The binder covers a mostly helical surface of a HAD family hydrolase from Brevibacillus, where aromatic and aliphatic side chains lie among charged ones and several loops run alongside. The binder itself is a 63-residue minibinder of three helices. All structures and changes in binding described here are computationally predicted, not measured.

Target sequence: MIKALVFDFDGTILDTEWTLYQSFKEIYESYGVILPIDLWSQGVGSELVFDPFAHLEELTQAPVDRVATEDRWLNRHREMLQTTDLRPGVRDYLEVARSHGLKIGLASSSPRSWVEPHLKKYGIRDYFSCIFTKDDVLQVKPDPELYTKTLSCLGVRPHEAIAVEDSVTGAIAAKAAGMYCIITPHELSRQHAFTEYDVRLESLAERRLEQVLEGFK

Starting binder sequence: SGFLRRRTERLFARAHERYPDERLEELYDRAMRRLDDGDDEMRVFAQSFDLIFDYLYNDDFDR

A model of the two together, with the target as the first chain:
Amino acid sequence: MIKALVFDFDGTILDTEWTLYQSFKEIYESYGVILPIDLWSQGVGSELVFDPFAHLEELTQAPVDRVATEDRWLNRHREMLQTTDLRPGVRDYLEVARSHGLKIGLASSSPRSWVEPHLKKYGIRDYFSCIFTKDDVLQVKPDPELYTKTLSCLGVRPHEAIAVEDSVTGAIAAKAAGMYCIITPHELSRQHAFTEYDVRLESLAERRLEQVLEGFK
Amino acid sequence: SGFLRRRTERLFARAHERYPDERLEELYDRAMRRLDDGDDEMRVFAQSFDLIFDYLYNDDFDR
Repeated sequence: MIKALVFDFDGTILDTEWTLYQSFKEIYESYGVILPIDLWSQGVGSELVFDPFAHLEELTQAPVDRVATEDRWLNRHREMLQTTDLRPGVRDYLEVARSHGLKIGLASSSPRSWVEPHLKKYGIRDYFSCIFTKDDVLQVKPDPELYTKTLSCLGVRPHEAIAVEDSVTGAIAAKAAGMYCIITPHELSRQHAFTEYDVRLESLAERRLEQVLEGFK
Repeated sequence: SGFLRRRTERLFARAHERYPDERLEELYDRAMRRLDDGDDEMRVFAQSFDLIFDYLYNDDFDR
């Protein structure tokens, strides 16, 4: 019987990487060139396989002021993030989980100083009775430590909990902790080779939590 | 090392040059440790920018 949900934050609750891509894509477009999404997406969850500034210089045959361009990129990313809403279905899952008496935790490779303010901004902080971040562990994902500590705080066994993840490394961490795992890849991660998960959805809006819980009884 | 690791290093170097501060050094050390541990470079890069921005340009950042 499922007794808990444990959410990842970045890319799962809030799509924090889409705005980084979109802001740099706008820079390419301002030079009249295209930033290939499939090339960019290879670096999501790892390292970029190319230097975007050198690539832009090659496409435009002109030097690029890297400092000024980086400042445009990051300021625009920050602006876009200010207006980004929660990923579809996240708020509904939180509401339904609480109404069913499920415990709710958060396990993030990001610092608490990043996670907590965003949870408060969207009015969802109070759903989470246990929050574990980079500040609380020696090893981040794909190591299971973030998940195992969160489960211990919630007082549930791993097979009584479902993790919600957007990334390959996060899904590996959740399965290594012995949990069930729903993956919700986004446009930048859907091409990745997911090998560890129990359910794959386009977003949490695709399937009601009650239906998901029925599948694990 | 990847491209975004080098950009993260440059973000902190630029910030420190303008405002040498022990707390910026702590943020830098944390960011580099995350990268050394194999964390997502895009995530560390974007979060480092936001944390530096909030620290340097927000009077409430330290309080």

Each trial mutates the parent sequence, meaning the best binder so far, and is judged against it.

In trial 1, L51->A in helix 3 is disfavored by the calculation. The mutation removes most of a hydrophobic side chain, but neither the starting binder nor the variant can be placed reliably on the target, so no contact explains the result.

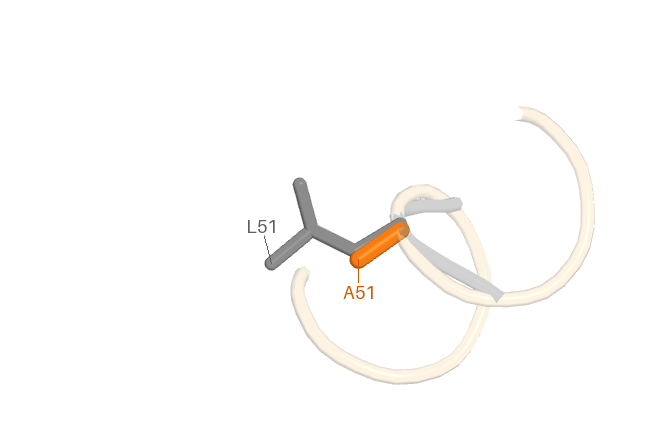
L51->A, with the old binder laid onto the new pose and no target residue near enough to draw; close-ups show old side chains gray, new ones orange and target residues blue. Only one of the repeated predictions is pictured each time, with dashes for its possible hydrogen bonds; the discussion ignores those that don't recur across predictions.

Trial 2, F49->M, is also disfavored. A flexible thioether replaces an aromatic ring on helix 3, and the binding mode remains uncertain.

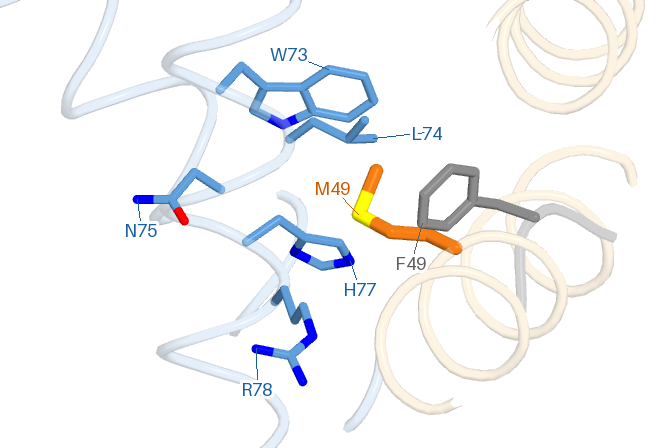
F49->M with target W73, L74, H77 and R78.

In trial 3, D37->W is disfavored by the calculation. Exchanging a helix 2 carboxylate for a bulky indole yields no dependable pose to interpret.

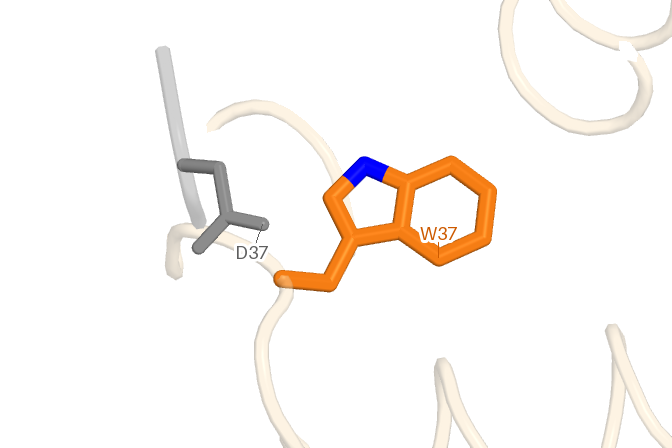
D37->W, with the old binder laid onto the new pose and no target residue within drawing range.

F45->S, in trial 4, is disfavored. Helix 3 loses nonpolar surface, although without a settled pose the cost cannot be assigned to a contact.

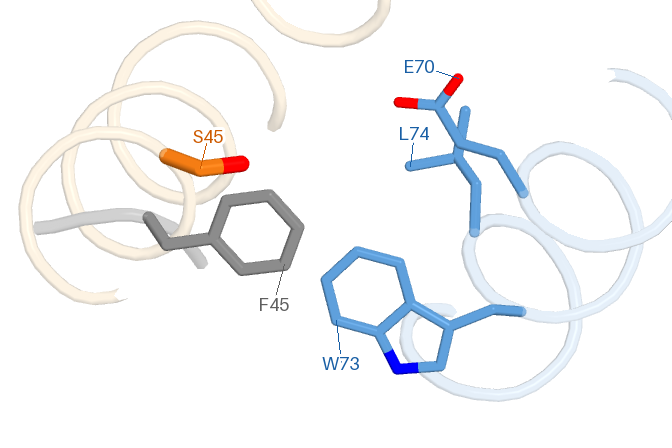
F45->S with target E70, W73 and L74.

Trial 5 makes D50->F, which the calculation disfavors. Adding a ring to helix 3 leaves the placement unresolved, and the starting binder remains the parent sequence.

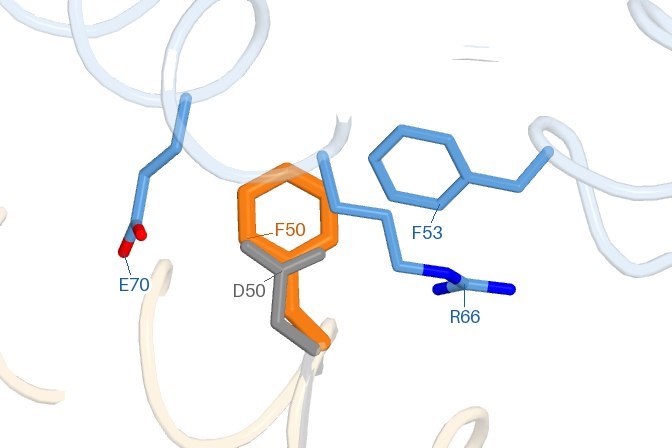
D50->F with target F53, R66 and E70, the old binder laid onto the new pose.

In trial 6, L4->F is favored by the calculation. The binder now has a well-defined pose, with F4 on helix 1 resting against target W40 and L48. A broad, flat ring probably covers this hydrophobic patch better than branched leucine does. The mutation is carried forward.

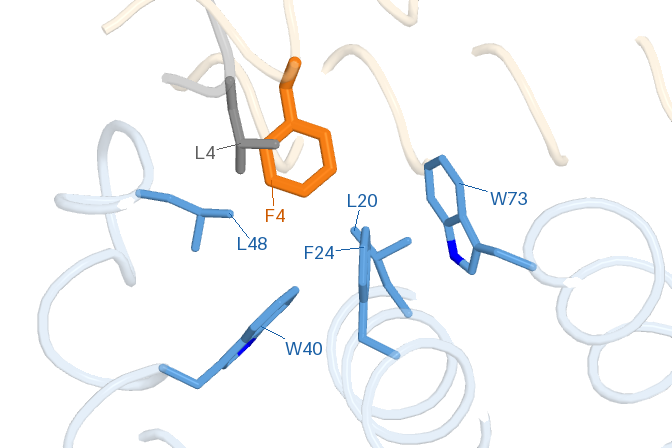
L4->F with target L20, F24, W40, L48 and W73.

Trial 7, Q47->D, is strongly disfavored. In the parent sequence, Q47 on helix 3 hydrogen bonds to target D10 and S110 and lies against W114; the variant has no reliable pose. Aspartate is shorter, lacks the amide's hydrogen bond donor and would bring negative charge toward target D10, any of which could account for the loss.

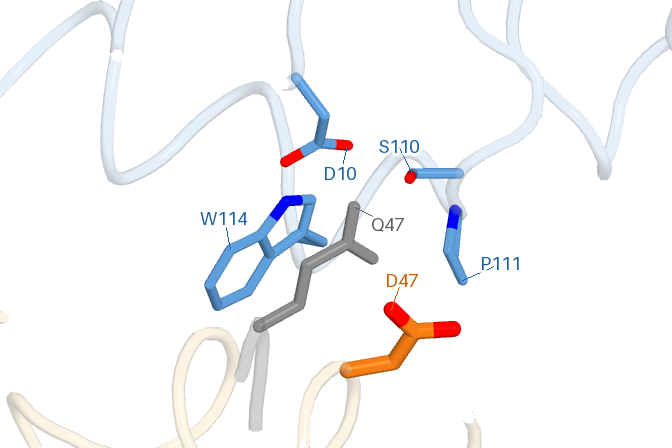
Q47->D with target D10, S110, P111 and W114.

Trial 8 makes F3->Y, which the calculation strongly disfavors. Binder F3, on helix 1, nestles among target F24, L48, P52 and F53, and with tyrosine the placement becomes uncertain. The only addition is a hydroxyl, which suggests that this nonpolar cluster lacks either room or a hydrogen bond partner for it.

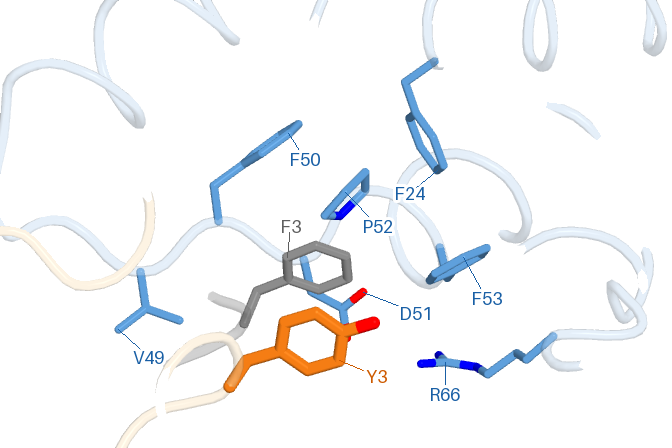
F3->Y with target F24, D51, P52 and F53.

M42->D, in trial 9, is disfavored by a wide margin. The methionine on helix 3 touches target L20 and W40, whereas the variant cannot be placed with confidence. Burying a carboxylate against these residues would probably strip away its water with little in return.

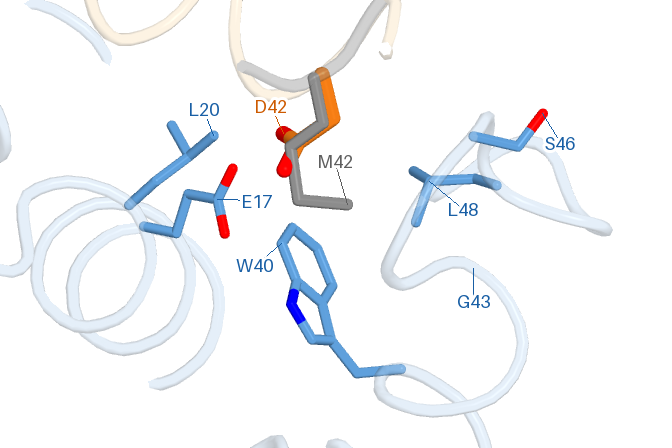
M42->D laid onto the earlier pose, with target E17, L20, W40 and L48.

Trial 10 combines Q47->D/F61->Y and is strongly disfavored. Binder F61, in a loop, has no persistent target contact in the parent sequence, while Q47 bonds to target D10 and S110. The pose again becomes unreliable. Since Q47->D does this alone, the trial says little about the tyrosine.

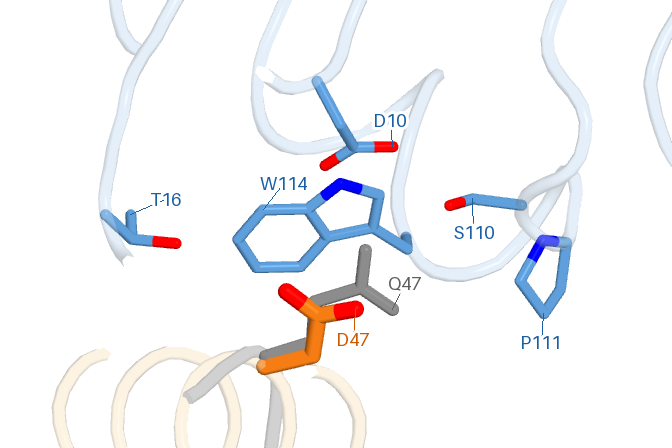
Q47->D laid onto the earlier pose, with target D10, T16, S110 and W114.

In trial 11, F4->M/R43->Y is heavily disfavored by the calculation. The pair removes both the ring that meets target W40 and L48 and a helix 3 arginine that touches target D10 and forms a salt bridge with E17. No clear pose remains, and either loss could be responsible.

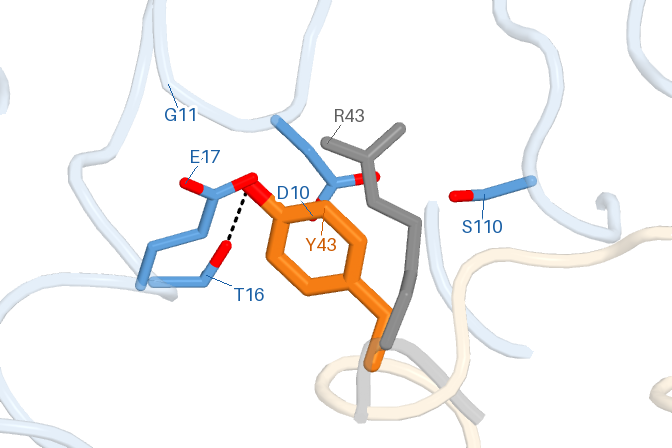
R43->Y with target D10, T16, E17 and S110.

Trial 12, M42->L/F45->L, is disfavored. Binder L42 keeps methionine's contacts with target L20 and W40, but L45 reaches only L20, where phenylalanine also reached W73 and L74. Other contacts rearrange: binder A46 now meets target E17, for example, and binder R30 loses its hydrogen bond to target S113. Reduced coverage at position 45 is a plausible cause, though this trial does not separate the mutations.

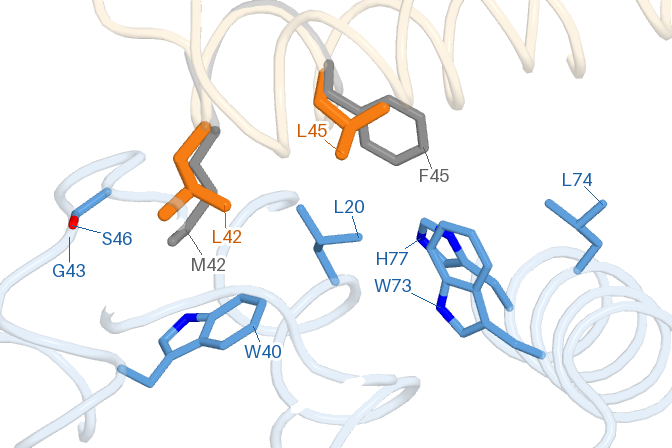
M42->L/F45->L with target L20, W40, W73 and L74.

R14->D/F49->W is strongly disfavored in trial 13. In the parent sequence, R14 on helix 1 pairs with target D71, and F49 fits against target L74, H77, R78 and L81. The variant has no dependable pose. Charge reversal could turn attraction into repulsion, and the larger indole could crowd the target helix, but their shares are unknown.

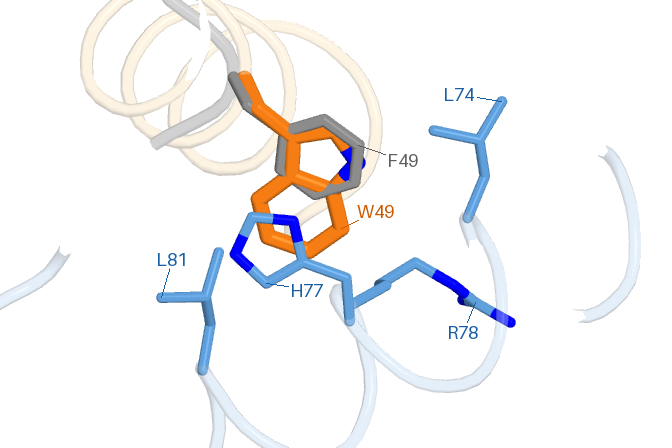
F49->W laid onto the earlier pose, with target L74, H77, R78 and L81.

Trial 14 introduces F45->D, and the calculation strongly disfavors it. A small charged group replaces the ring lying against target L20, W73 and L74, and the binding mode becomes uncertain. Together with the serine result, this suggests that the site needs substantial nonpolar surface.

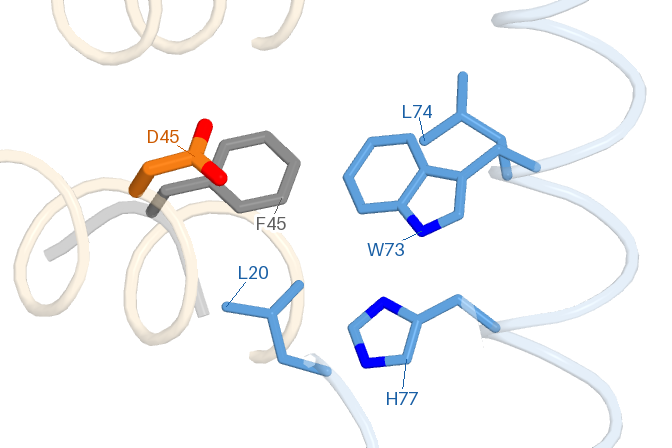
F45->D with target L20, W73, L74 and H77.

In trial 15, F53->E on the binder's helix 3 is strongly favored. Phenylalanine merely leans on target R78; glutamate keeps that contact and adds a salt bridge. Nearby, binder D54 gains a hydrogen bond to target H118 and a salt bridge with K121, while binder D39 loses its pairing with target K134 and binder F45 parts from target W73. Matching the charge of this basic patch appears to outweigh those losses. E53 joins F4 in the parent sequence.

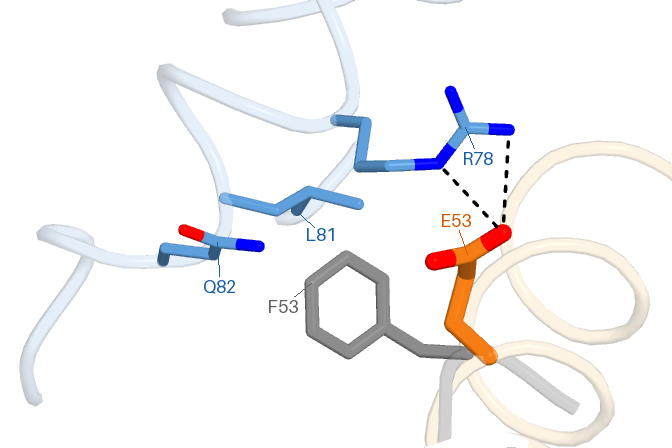
F53->E with target R78, L81 and Q82.

Trial 16, F3->K, is heavily disfavored. Binder F3 now contacts target L48, P52, F53 and W73, and the lysine variant cannot be positioned reliably. As with tyrosine, a polar tip seems poorly suited to this hydrophobic cluster.

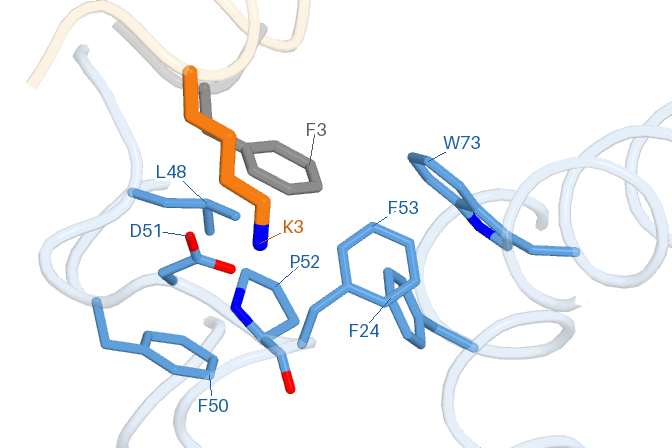
F3->K laid onto the earlier pose, with target L48, P52, F53 and W73.

Trial 17 makes R30->E/D50->L, which the calculation favors. On helix 2, E30 retains a hydrogen bond to target S113 and adds contact with P111, despite approaching the like charge of D135. On helix 3, L50 gives up aspartate's hydrogen bond to target H118 and salt bridge with K121 but stays against W114 and H118, rings that may suit a nonpolar neighbor. Binder M42, F61 and D62 also gain contacts with target E17, H118 and K120, respectively. Neither mutation is tested alone, so the credit belongs to the pair, and both are carried forward.

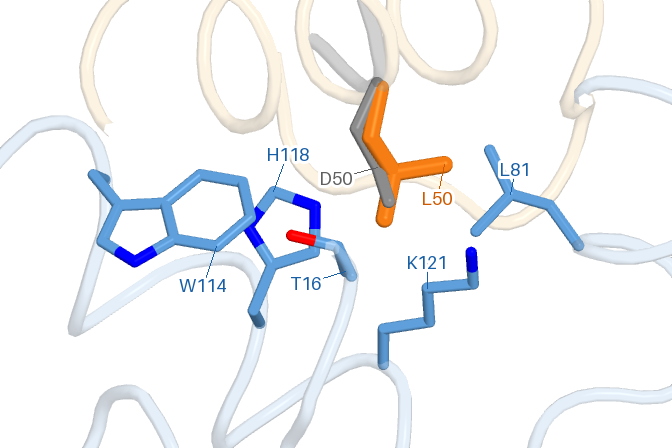
D50->L with target T16, L81, W114, H118 and K121.

In trial 18, F45->L is strongly disfavored. Binder F45 contacts target L20 and L74, whereas L45 meets E70, W73 and L74 in a shifted pose. Binder F3 loses target L48, P52 and W73, while binder F4 moves onto target P52 and F53 and binder D37 pairs with target K134. Leucine is hydrophobic too, so the ring's size and shape probably help hold the interface in register, a reading consistent with trial 12.

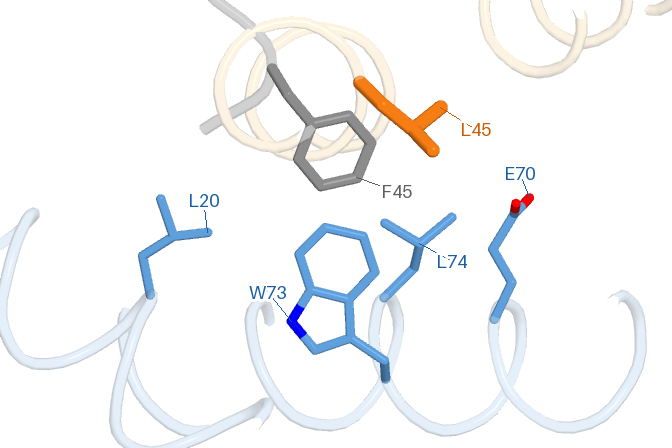
F45->L with target L20, E70, W73 and L74.

The best design overall is that of trial 17. It carries L4->F/R30->E/D50->L/F53->E, has a confidently modelled interface and is strongly favored over the starting binder.

Its sequence: SGFFRRRTERLFARAHERYPDERLEELYDEAMRRLDDGDDEMRVFAQSFLLIEDYLYNDDFDR

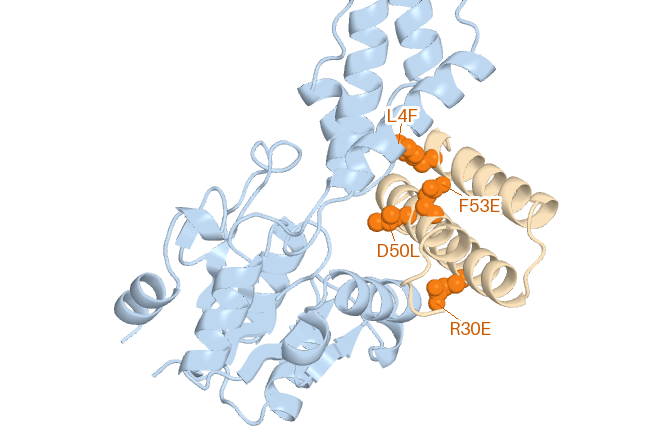
The whole final complex, with the target pale blue, the binder pale orange and side chains that differ from the start as orange spheres.

Against this target, the predictions favor a hydrophobic core built around phenylalanines. Binder F3 and F4 cover the cluster around target W40, L48, P52 and W73, F45 bridges target L20 and L74, and F49 lies along the target helix from L74 to L81. Methionine at binder position 42 adds packing against target W40, and leucines at 50 and 51 cover target W114 and H118.

Around that core, they favor matched polar partners, most clearly glutamine at binder position 47 for target D10 and S110, and glutamate at 53 for target R78. The model also pairs binder R14, R43 and D54 with target D71, E17 and K121, respectively, and binder E30 with target S113, although no trial isolates these contributions. The calculations argue against charged or hydroxyl-bearing side chains at binder positions 3 and 45, aspartate at 42 or 47, and even a conservative leucine in place of the ring at 45.